Researcher: The target is the segment polarity protein dishevelled homolog DVL-1, and the binder is an antibody Fv.
Target sequence: GPLGSDHSLNIVTVTLNMERHHFLGISIVGQSNDRGDGGIYIGSIMKGGAVAADGRIEPGDMLLQVNDVNFENMSNDDAVRVLREIVSQTGPISLTVAKATD
Starting VH and VL, each numbered sequentially: VH: QVQLQESGPGLVKPSETLSLTCTVSGYSIEEIDLLGWIRQPPGKGLEWIGSIYVFGRENYNPSLKTRVTISVDTSKNQFSLKLSSVTAADTAVYYCARADTIRYGDISYYKLSFDIWGQGTMVTVSS VL: QSALTQPPSASGSPGQSVTISCTGTSSDSERYFSVSWYQQHPGKAPKLMIYEDSKRPSGVPDRFSGSKSGNTASLTVSGLQAEDEADYYCSSWDRLLRAVFGGGTKLTVL

Predicted starting complex, target first:
């Protein structure tokens, strides 16, 4: 996983109320590795969506969790499938990311 | 089928601005998330200039960032490159290209590969 | 200079296999995403041959294969044919979605 030894990551959880914006407005990219679990990252943030309006999530951030589903022991394909299922439902969406380090 | 075609002046004087347009046909530019410009000096390799997310923001090669602007005109189904203060080192074939994406409802997955390229246009910087 | 290093040339006889390396794609650093490979014949635009390290677009023959191990991605061309003579470029993207190309490899079919 993205957590190393005992040093902390910059982890942010954003809860998006989908009443005002009807879509997330993100593109994602998967990090490759030979196990298929290299992680899912925010690629771009589209104007007019809920993520852009909130402003805390940025391109390059690693997506760690959506609502109650943590991706830590999950393949990239399974994480994308879960994300797709959650965004198709009604209600608020919570995104937990590890902020990109400079 | 999606096609990309570069257009613009083939000759630009030093210190002036190189300006190119990529016209997209067979597909609405509003459905293409990531569009790029790549150049190749004669006899040399490919160099990424920058990319634009159609409803987002631009990313540029750090070595060119201060001189480059990429923009989109959705009403004309076009995107553009401007490179200011050109020198002979900017002489190259310029390509526009599309990076492939997969749509999953209101999110997109980037494949990060340029699967469609224009045929390229030669731009010479000379007095 | 390019962050992805390729040999400047490679060669093989018809029917043989040739492997072109692309170094700087370390999975340990996690600084670059998946690798793509492009073929370019003289005077033509590049053509995508491999994406996501090892996948082939429709229409690319299965004698072109890609792999990635540690810091190195590889393109293998088996059953070499005269038309495989071209320049080959690897490419990848950093986490800020800035693309980089390798310096290119001229493949000669002897």
């Amino acid at each position: 996983g993205p957590l190393g030894s005992d040093h902390s990551l910059n982890i942010v959880t954003v809860t998006l109320n989908m009443e005002r914006h009807h879509f997330l407005g993100i593109s994602i990219v998967g990090q490759s590795n030979d196990r298929g679990d290299g992680g899912i990252y925010i690629g771009s943030i589209m104007k007019g969506g809920a993520v852009a309006a909130d402003g805390r999530i940025e391109p390059g951030d690693m997506l760690l969790q959506v609502n109650d589903v943590n991706f830590e022991n999950m393949s990239n394909d399974d994480a994308v499938r879960v994300l797709r299922e959650i965004v198709s439902q009604t209600g608020p969406i919570s995104l937990t990311v590890a902020k990109a380090t400079d | 089928q999606v096609q990309l075609q570069e257009s613009g002046p083939g000759l630009v004087k030093p210190s002036e601005t190189l300006s190119l347009t990529c016209t997209v046909s067979g597909y609405s530019i509003e459905e293409i998330d990531l569009l790029g410009w790549i150049r190749q000096p004669p006899g040399k390799g490919l160099e990424w200039i920058g990319s634009i997310y159609v409803f987002g923001r631009e990313n540029y090669n750090p070595s060119l960032k201060t001189r480059v602007t990429i923009s989109v005109d959705t009403s004309k189904n076009q995107f553009s490159l401007k490179l200011s203060s050109v020198t002979a080192a900017d002489t190259a074939v310029y390509y526009c290209a599309r990076a492939d994406t997969i749509r999953y409802g209101d999110i997109s997955y980037y494949k990060l590969s340029f699967d469609i390229w224009g045929q390229g246009t030669m731009v010479t910087v000379s007095s | 200079q390019s962050a992805l290093t390729q040999p400047p040339s490679a060669s093989g006889s018809p029917g043989q296999s040739v492997t072109i390396s692309c170094t700087g794609t370390s999975s340990d650093s996690e600084r670059y995403f998946s690798v793509s490979w492009y073929q370019q014949h003289p005077g033509k635009a590049p053509k995508l041959m491999i994406y996501e390290d090892s996948k082939r677009p429709s229409g690319v023959p299965d004698r072109f294969s890609g792999s990635k191990s540690g810091n190195t991605a590889s393109l293998t061309v088996s059953g070499l044919q005269a038309e495989d003579e071209a320049d080959y470029y690897c490419s990848s993207w950093d986490r800020l979605l800035r693309a980089v190309f390798g310096g290119g490899t001229k493949l000669t079919v002897l």
Every structure and binding effect discussed here is a structure prediction model's plausible guess, not a measurement. Take VH I32L first, in CDR-H1. What does it do?

Modeller: The mutant is more likely to bind, by the model. VH Ile32 has no steady contact with the target, whereas Leu32 reaches the side chain of the target's Met46, in a loop. Leucine and isoleucine are equally greasy but differently branched, so the likely gain is one of shape: the new side chain finds a hydrophobic partner. VH Ile107 also picks up the target's Ile28, while VH Tyr110 loses its contact with Gly43. I32L is carried forward, and this mutant becomes the current lead.

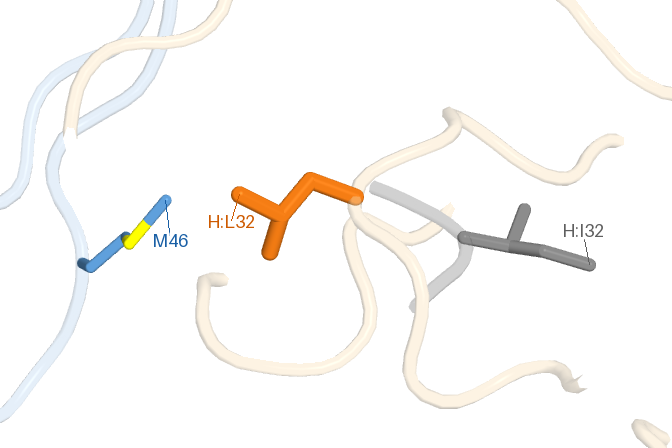
VH I32L beside the target's Met46, with the old side chain in gray, the new one in orange and target residues in blue. Only one of the repeated predictions is pictured each time, with dashes for its possible hydrogen bonds; the text counts only contacts that most of the models share.

Researcher: Now the light chain. VL Tyr32 sits in CDR-L1, near the target's Gln31. What about VL Y32R?

Modeller: Computed binding goes down. The one contact listed for this position is a hydrogen bond from the VL residue's own backbone to the target's Gln31, and Arg32 keeps it. The contacts therefore don't explain the drop. All they show is that the bulky, charged side chain gains no partner on the target. The current lead stays as it was.

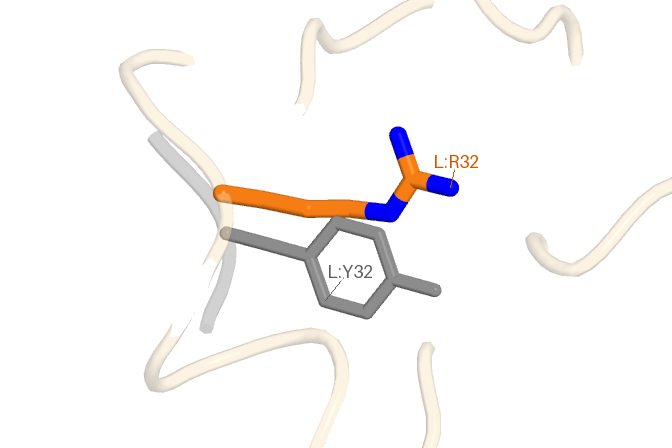
VL Y32R in close-up, with no target residue near enough to be drawn.

Researcher: Consider a double mutant, VH I107V/VL F33L. One substitution is in CDR-H3, the other in CDR-L1.

Modeller: It is predicted to impair binding. In the current lead, VH Ile107 lies among the target's Ile26, Ile28, Leu83 and Val87, between a strand and a helix. The shorter Val107 keeps Leu83 and Val87, gains Leu24, and lets go of Ile26 and Ile28. VL Leu33 still touches Val29, Gln31 and Tyr41, as Phe33 did. Nearby, VH Tyr109 trades its contacts with the target's Gly30, including a hydrogen bond to the backbone there, for contacts with Asn76. Two changes came together, so neither can be blamed yet. The lead is unchanged.

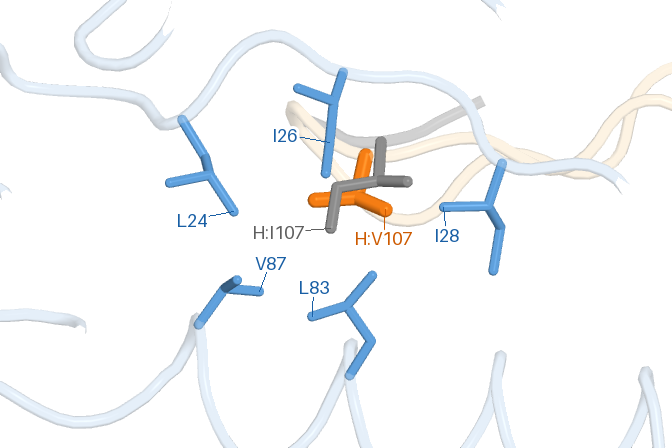
VH I107V among the target's Leu24, Ile26, Ile28, Leu83 and Val87.

Researcher: Keep VL F33L but pair it with a different CDR-H3 substitution: VH S108A/VL F33L.

Modeller: This mutant, too, is less likely to bind, by the model. VH Ala108 preserves the backbone pairing with the target's Ile28, adds Ile26, and still touches Ser27, so little is visibly lost there. VL Leu33 again keeps the contacts of Phe33. VH Tyr109 makes the same move from Gly30 to Asn76, and VH Ile107 loses Ile28. The shared substitution, F33L, is a suspect, but this pair cannot settle it. The current lead stands.

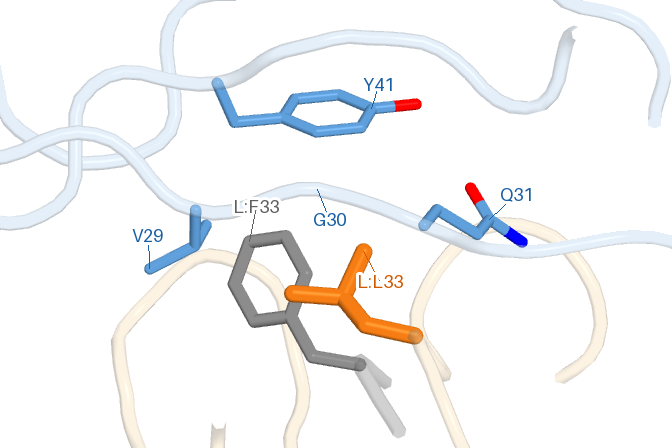
VL F33L from the VH S108A/VL F33L mutant, beside the target's Val29, Gly30, Gln31 and Tyr41.

Researcher: Then isolate it: VL F33L alone.

Modeller: The modelled interaction gets much weaker. Alone, Leu33 holds on to the target's Val29 and Gln31 but loses Tyr41. VH Tyr109 shifts from Gly30 to Asn76 once more, so that move accompanies F33L with or without a partner. A plausible reason is that leucine, smaller and not aromatic, is a poorer match for Tyr41 than phenylalanine. F33L is enough to hurt this lead, so the two earlier pairs say little against I107V or S108A. The lead keeps VL Phe33.

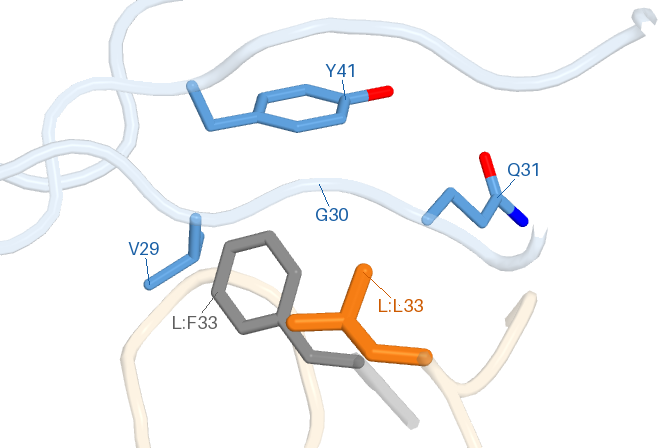
VL F33L alone, with the target's Val29, Gly30, Gln31 and Tyr41.

Researcher: Back to CDR-H3 with VH Y104F/Y110N. Tyr104 faces the target's helix, and Tyr110 faces Ser27 and Ser44.

Modeller: The double mutant is expected to enhance affinity. Phe104 keeps Tyr104's contacts with the target's Val80 and Arg84 and adds Leu83. Tyr110 gives up more: its hydrogen bonds to Ser27 and Ser44 disappear, and Asn110 retains only the backbone pairing with Ile28. Meanwhile VH Leu32 and VH Tyr53 both gain Ser27, and Tyr53 also reaches Gly43. One inference is that the smaller Asn110 leaves room for these neighbours, though the pair doesn't show which substitution matters more. Both are carried forward in a new current lead.

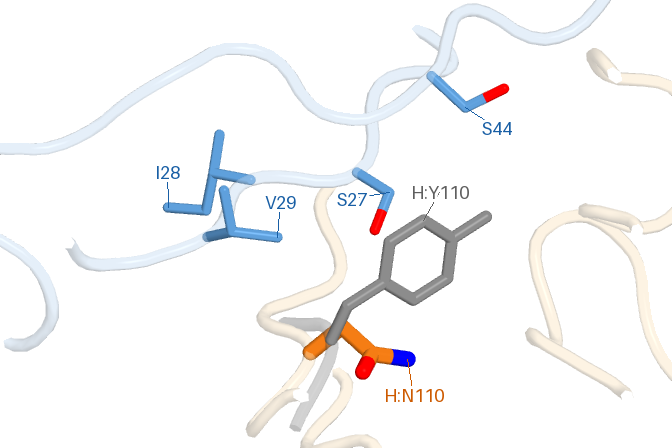
VH Y110N near the target's Ser27, Ile28, Val29 and Ser44.

Researcher: VH Gly56, in CDR-H2, lies close to the target's Ser44, Ile45 and Lys47 without pressing on them. Does filling that spot with VH G56L help?

Modeller: No, this substitution is predicted to impair binding. Leu56 does gain contacts with the target's Ile45 and Met46, and VH Arg57 forms a hydrogen bond to the backbone of Gly43. But VH Leu32 loses Ile26 and Met46, and VH Phe55 loses Met46 as well. The added bulk probably displaces neighbours that were already using this surface. Glycine stays in the lead.

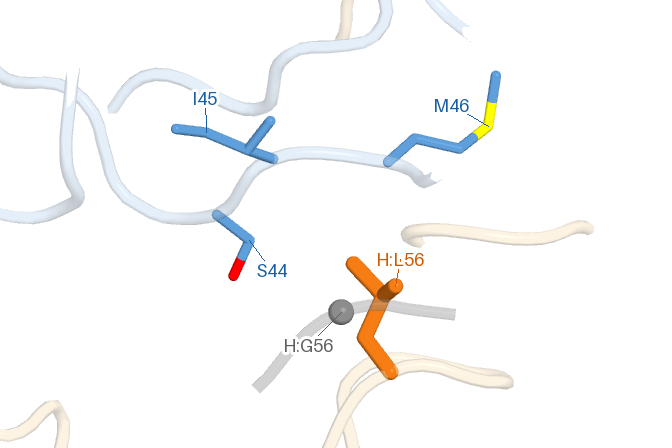
VH G56L beside the target's Ser44, Ile45 and Met46.

Researcher: And an aromatic at the same position, VH G56Y?

Modeller: Computed binding falls sharply. Tyr56 touches the target's Ser44, Ile45 and Met46, yet VH Leu32 loses Ile26, VH Tyr53 loses Gly43 and VH Phe55 loses Met46. The inference is the same as for leucine: a large side chain gains contacts of its own at its neighbours' expense. The current lead doesn't change.

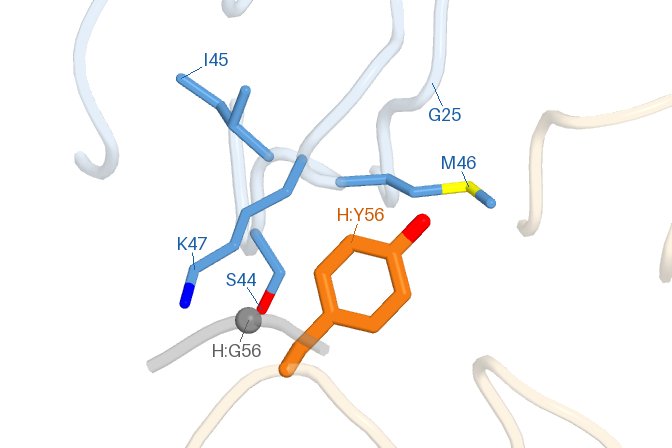
VH G56Y with the target's Gly25, Ser44, Ile45, Met46 and Lys47.

Researcher: Try more bulk at position 32 and less at 109, with VH L32F/Y109I.

Modeller: That mutant is far less likely to bind, by the model. Phe32 keeps all of Leu32's contacts, with the target's Gly25, Ile26, Ser27 and Met46, and adds Ser44. Ile109 keeps Ile28 and Val80 but loses Val29. Elsewhere, VH Phe55 loses its backbone pairing with Lys47, and VL Phe33 loses Gln31. Isoleucine is greasy enough for this site but lacks tyrosine's broad ring, which may be part of the problem. The two substitutions are not separated, so that remains tentative. The lead keeps Leu32 and Tyr109.

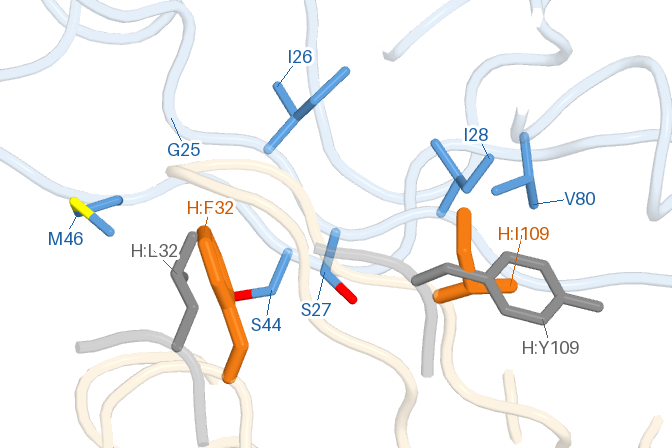
VH L32F/Y109I among the target's Gly25, Ile26, Ser27, Ile28, Ser44, Met46 and Val80.

Researcher: The target's Asp77 is near VH position 109. Does a positive charge there help, in VH Y109R/VL S34L?

Modeller: The pair is expected to reduce affinity, and by a large margin. Arg109 does form a salt bridge with the target's Asp77 and touches Asn76 and Val80, but it abandons Ile28 and Val29. In CDR-L1, VL Leu34 gains Gln31, while VL Asp53 loses its hydrogen bond to Ser32. A likely reading is that one charge pair doesn't repay the loss of an aromatic side chain from a hydrophobic strand, though S34L may contribute. Neither substitution enters the lead.

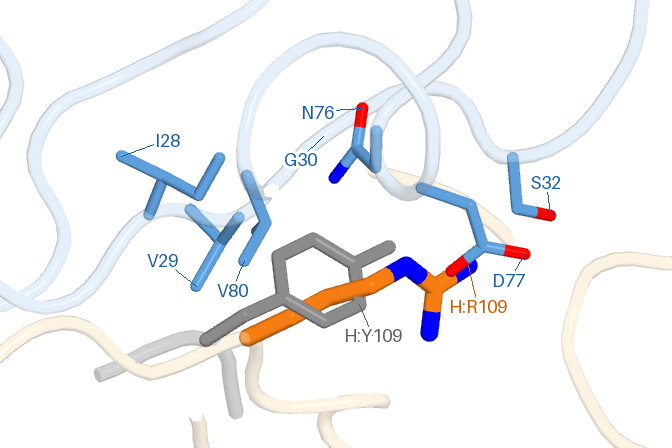
VH Y109R near the target's Ile28, Val29, Gly30, Ser32, Asn76, Asp77 and Val80.

Researcher: What about a gentler change in CDR-H3, VH L112V?

Modeller: Computed binding stays about level. Leu112 touches the target's Val29, and so does Val112. Both are compact hydrophobic side chains, which probably makes them interchangeable here. With no gain, the current lead keeps leucine.

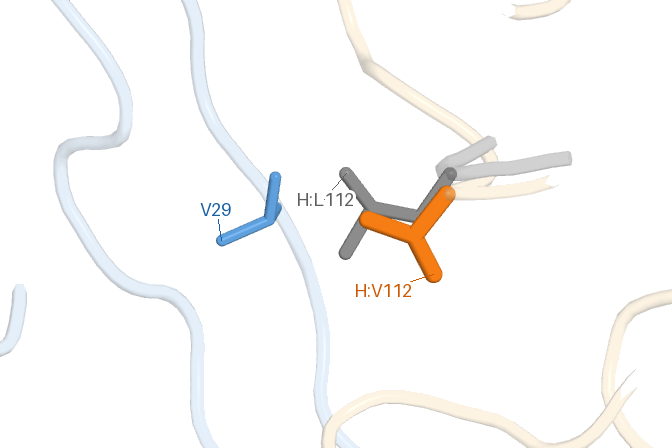
VH L112V against the target's Val29.

Researcher: Return to position 107, this time with a different light-chain partner: VH I107V/VL S34G.

Modeller: The modelled interaction gets stronger. Val107 keeps the target's Leu24, Ile26 and Val87 and gives up only Ile28. VL Ser34 merely sits near Gly30 and Ser32, and Gly34 stays near Ser32 alone. On paper the contacts are slightly fewer, so they don't explain the gain, and the pair doesn't reveal which substitution brings it. Both go forward into a new current lead.

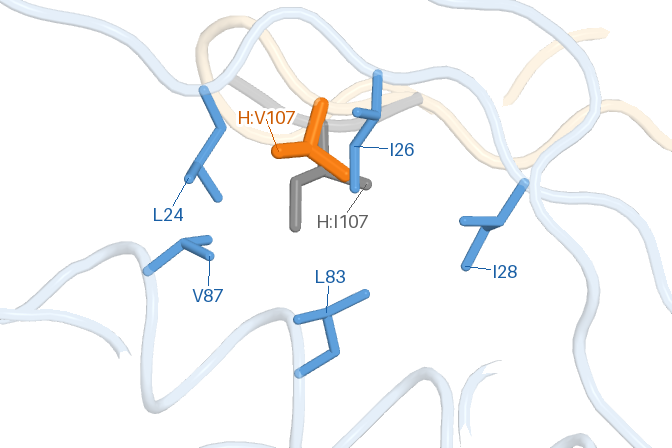
VH I107V among the target's Leu24, Ile26, Ile28, Leu83 and Val87.

Researcher: Now VH E31P/S108A, one substitution in CDR-H1 and one in CDR-H3.

Modeller: There is no real change in predicted binding. Pro31 rests against the target's Met46 just as Glu31 did. Ala108 keeps the backbone pairing with Ile26 and Ile28 but loses the serine's hydrogen bond to Ser27, and VH Asn110 gains one to that same residue. The exchange of one polar contact for another may be why the result is level. The lead is retained.

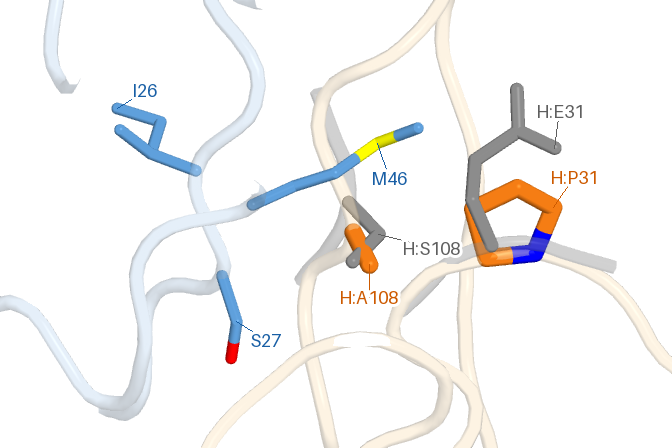
VH E31P/S108A near the target's Ile26, Ser27 and Met46.

Researcher: Put the hydroxyl back at 104, with a light-chain change alongside: VH F104Y/VL R31K.

Modeller: This mutant is predicted to bind less well. Tyr104 still touches the target's Val80 and Arg84 but loses Leu83. VL Arg31 was only close to Ser32, and Lys31 has no steady contact at all. The more polar tyrosine probably suits the greasy side of the helix less well than phenylalanine, although R31K could share the blame. Phe104 and VL Arg31 remain in the lead.

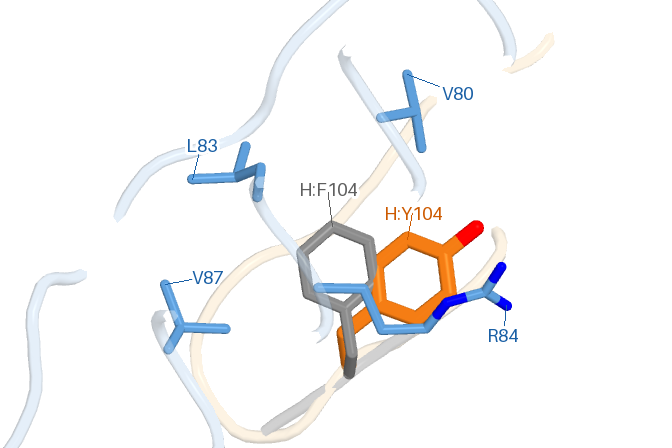
VH F104Y beside the target's Val80, Leu83, Arg84 and Val87.

Researcher: Finally, VL F33L/L96F, which revisits position 33 and adds an aromatic in CDR-L3.

Modeller: Predicted binding is about the same as the current lead's. Leu33 keeps the contacts of Phe33 with the target's Val29, Gly30, Gln31 and Tyr41. Phe96 gains Gly60, Ala100 and Asp102, where Leu96 had no steady contact, and VL Arg95 adds a hydrogen bond to the backbone of Gly60. These extra contacts may offset the cost seen for F33L alone, but L96F was not tried by itself. The lead doesn't move.

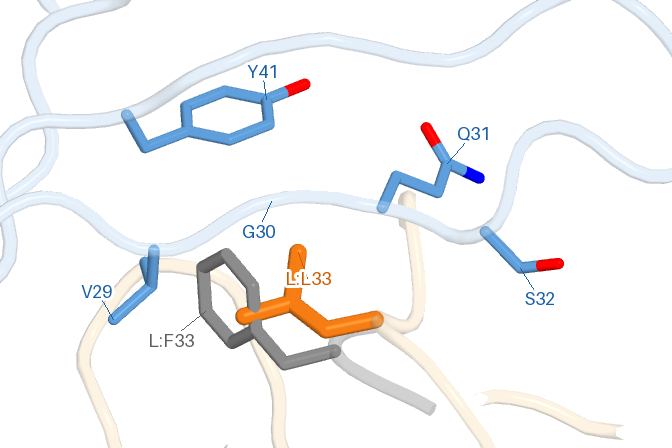
VL F33L near the target's Val29, Gly30, Gln31, Ser32 and Tyr41.

Researcher: So which design is the overall best, and what does it carry?

Modeller: It is the lead set by VH I107V/VL S34G. Relative to the start it has VH I32L/Y104F/I107V/Y110N and VL S34G, and the model rates it far more likely to bind than the starting design.
Final VH and VL: VH: QVQLQESGPGLVKPSETLSLTCTVSGYSIEELDLLGWIRQPPGKGLEWIGSIYVFGRENYNPSLKTRVTISVDTSKNQFSLKLSSVTAADTAVYYCARADTIRFGDVSYNKLSFDIWGQGTMVTVSS VL: QSALTQPPSASGSPGQSVTISCTGTSSDSERYFGVSWYQQHPGKAPKLMIYEDSKRPSGVPDRFSGSKSGNTASLTVSGLQAEDEADYYCSSWDRLLRAVFGGGTKLTVL

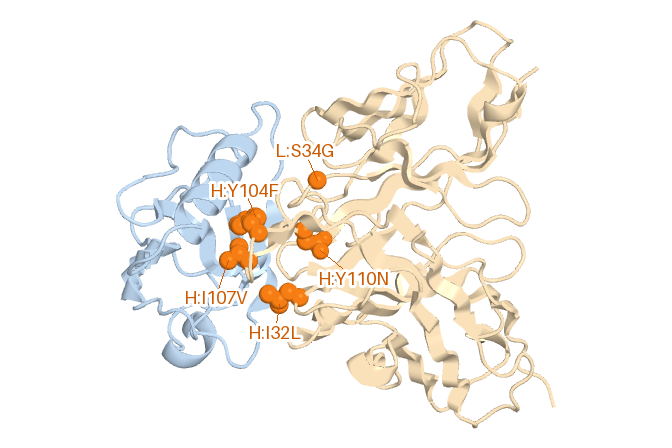
The whole final complex, with the target in pale blue, the binder in pale orange and the side chains that differ from the start as orange spheres.

Researcher: What, then, does this target want from a binder?

Modeller: The predictions favor a hydrophobic CDR-H3 laid between the target's Ile26–Gly30 strand and its Val80–Val87 helix. VH 104 favors phenylalanine over tyrosine, though both tests were in pairs. VH 107 wants a compact aliphatic, and valine serves in the final design. VH 109 is best left as tyrosine: isoleucine and arginine both came with large predicted losses, each alongside another change. VH 108 tolerates alanine, since its backbone does the pairing, and VH 112 accepts leucine or valine.

Around Met46, leucine at VH 32 is favored over isoleucine, while VH 56 should stay glycine, because bulk there disturbs its neighbours. In the light chain, an aromatic at VL 33 suits Tyr41, and leucine is costly unless something compensates. VL Tyr32 is better kept than changed to arginine.

Above all, avoid judging a substitution by the contacts it adds. Leu56, Tyr56 and Arg109 all gain partners, yet each appears in a mutant predicted to bind worse.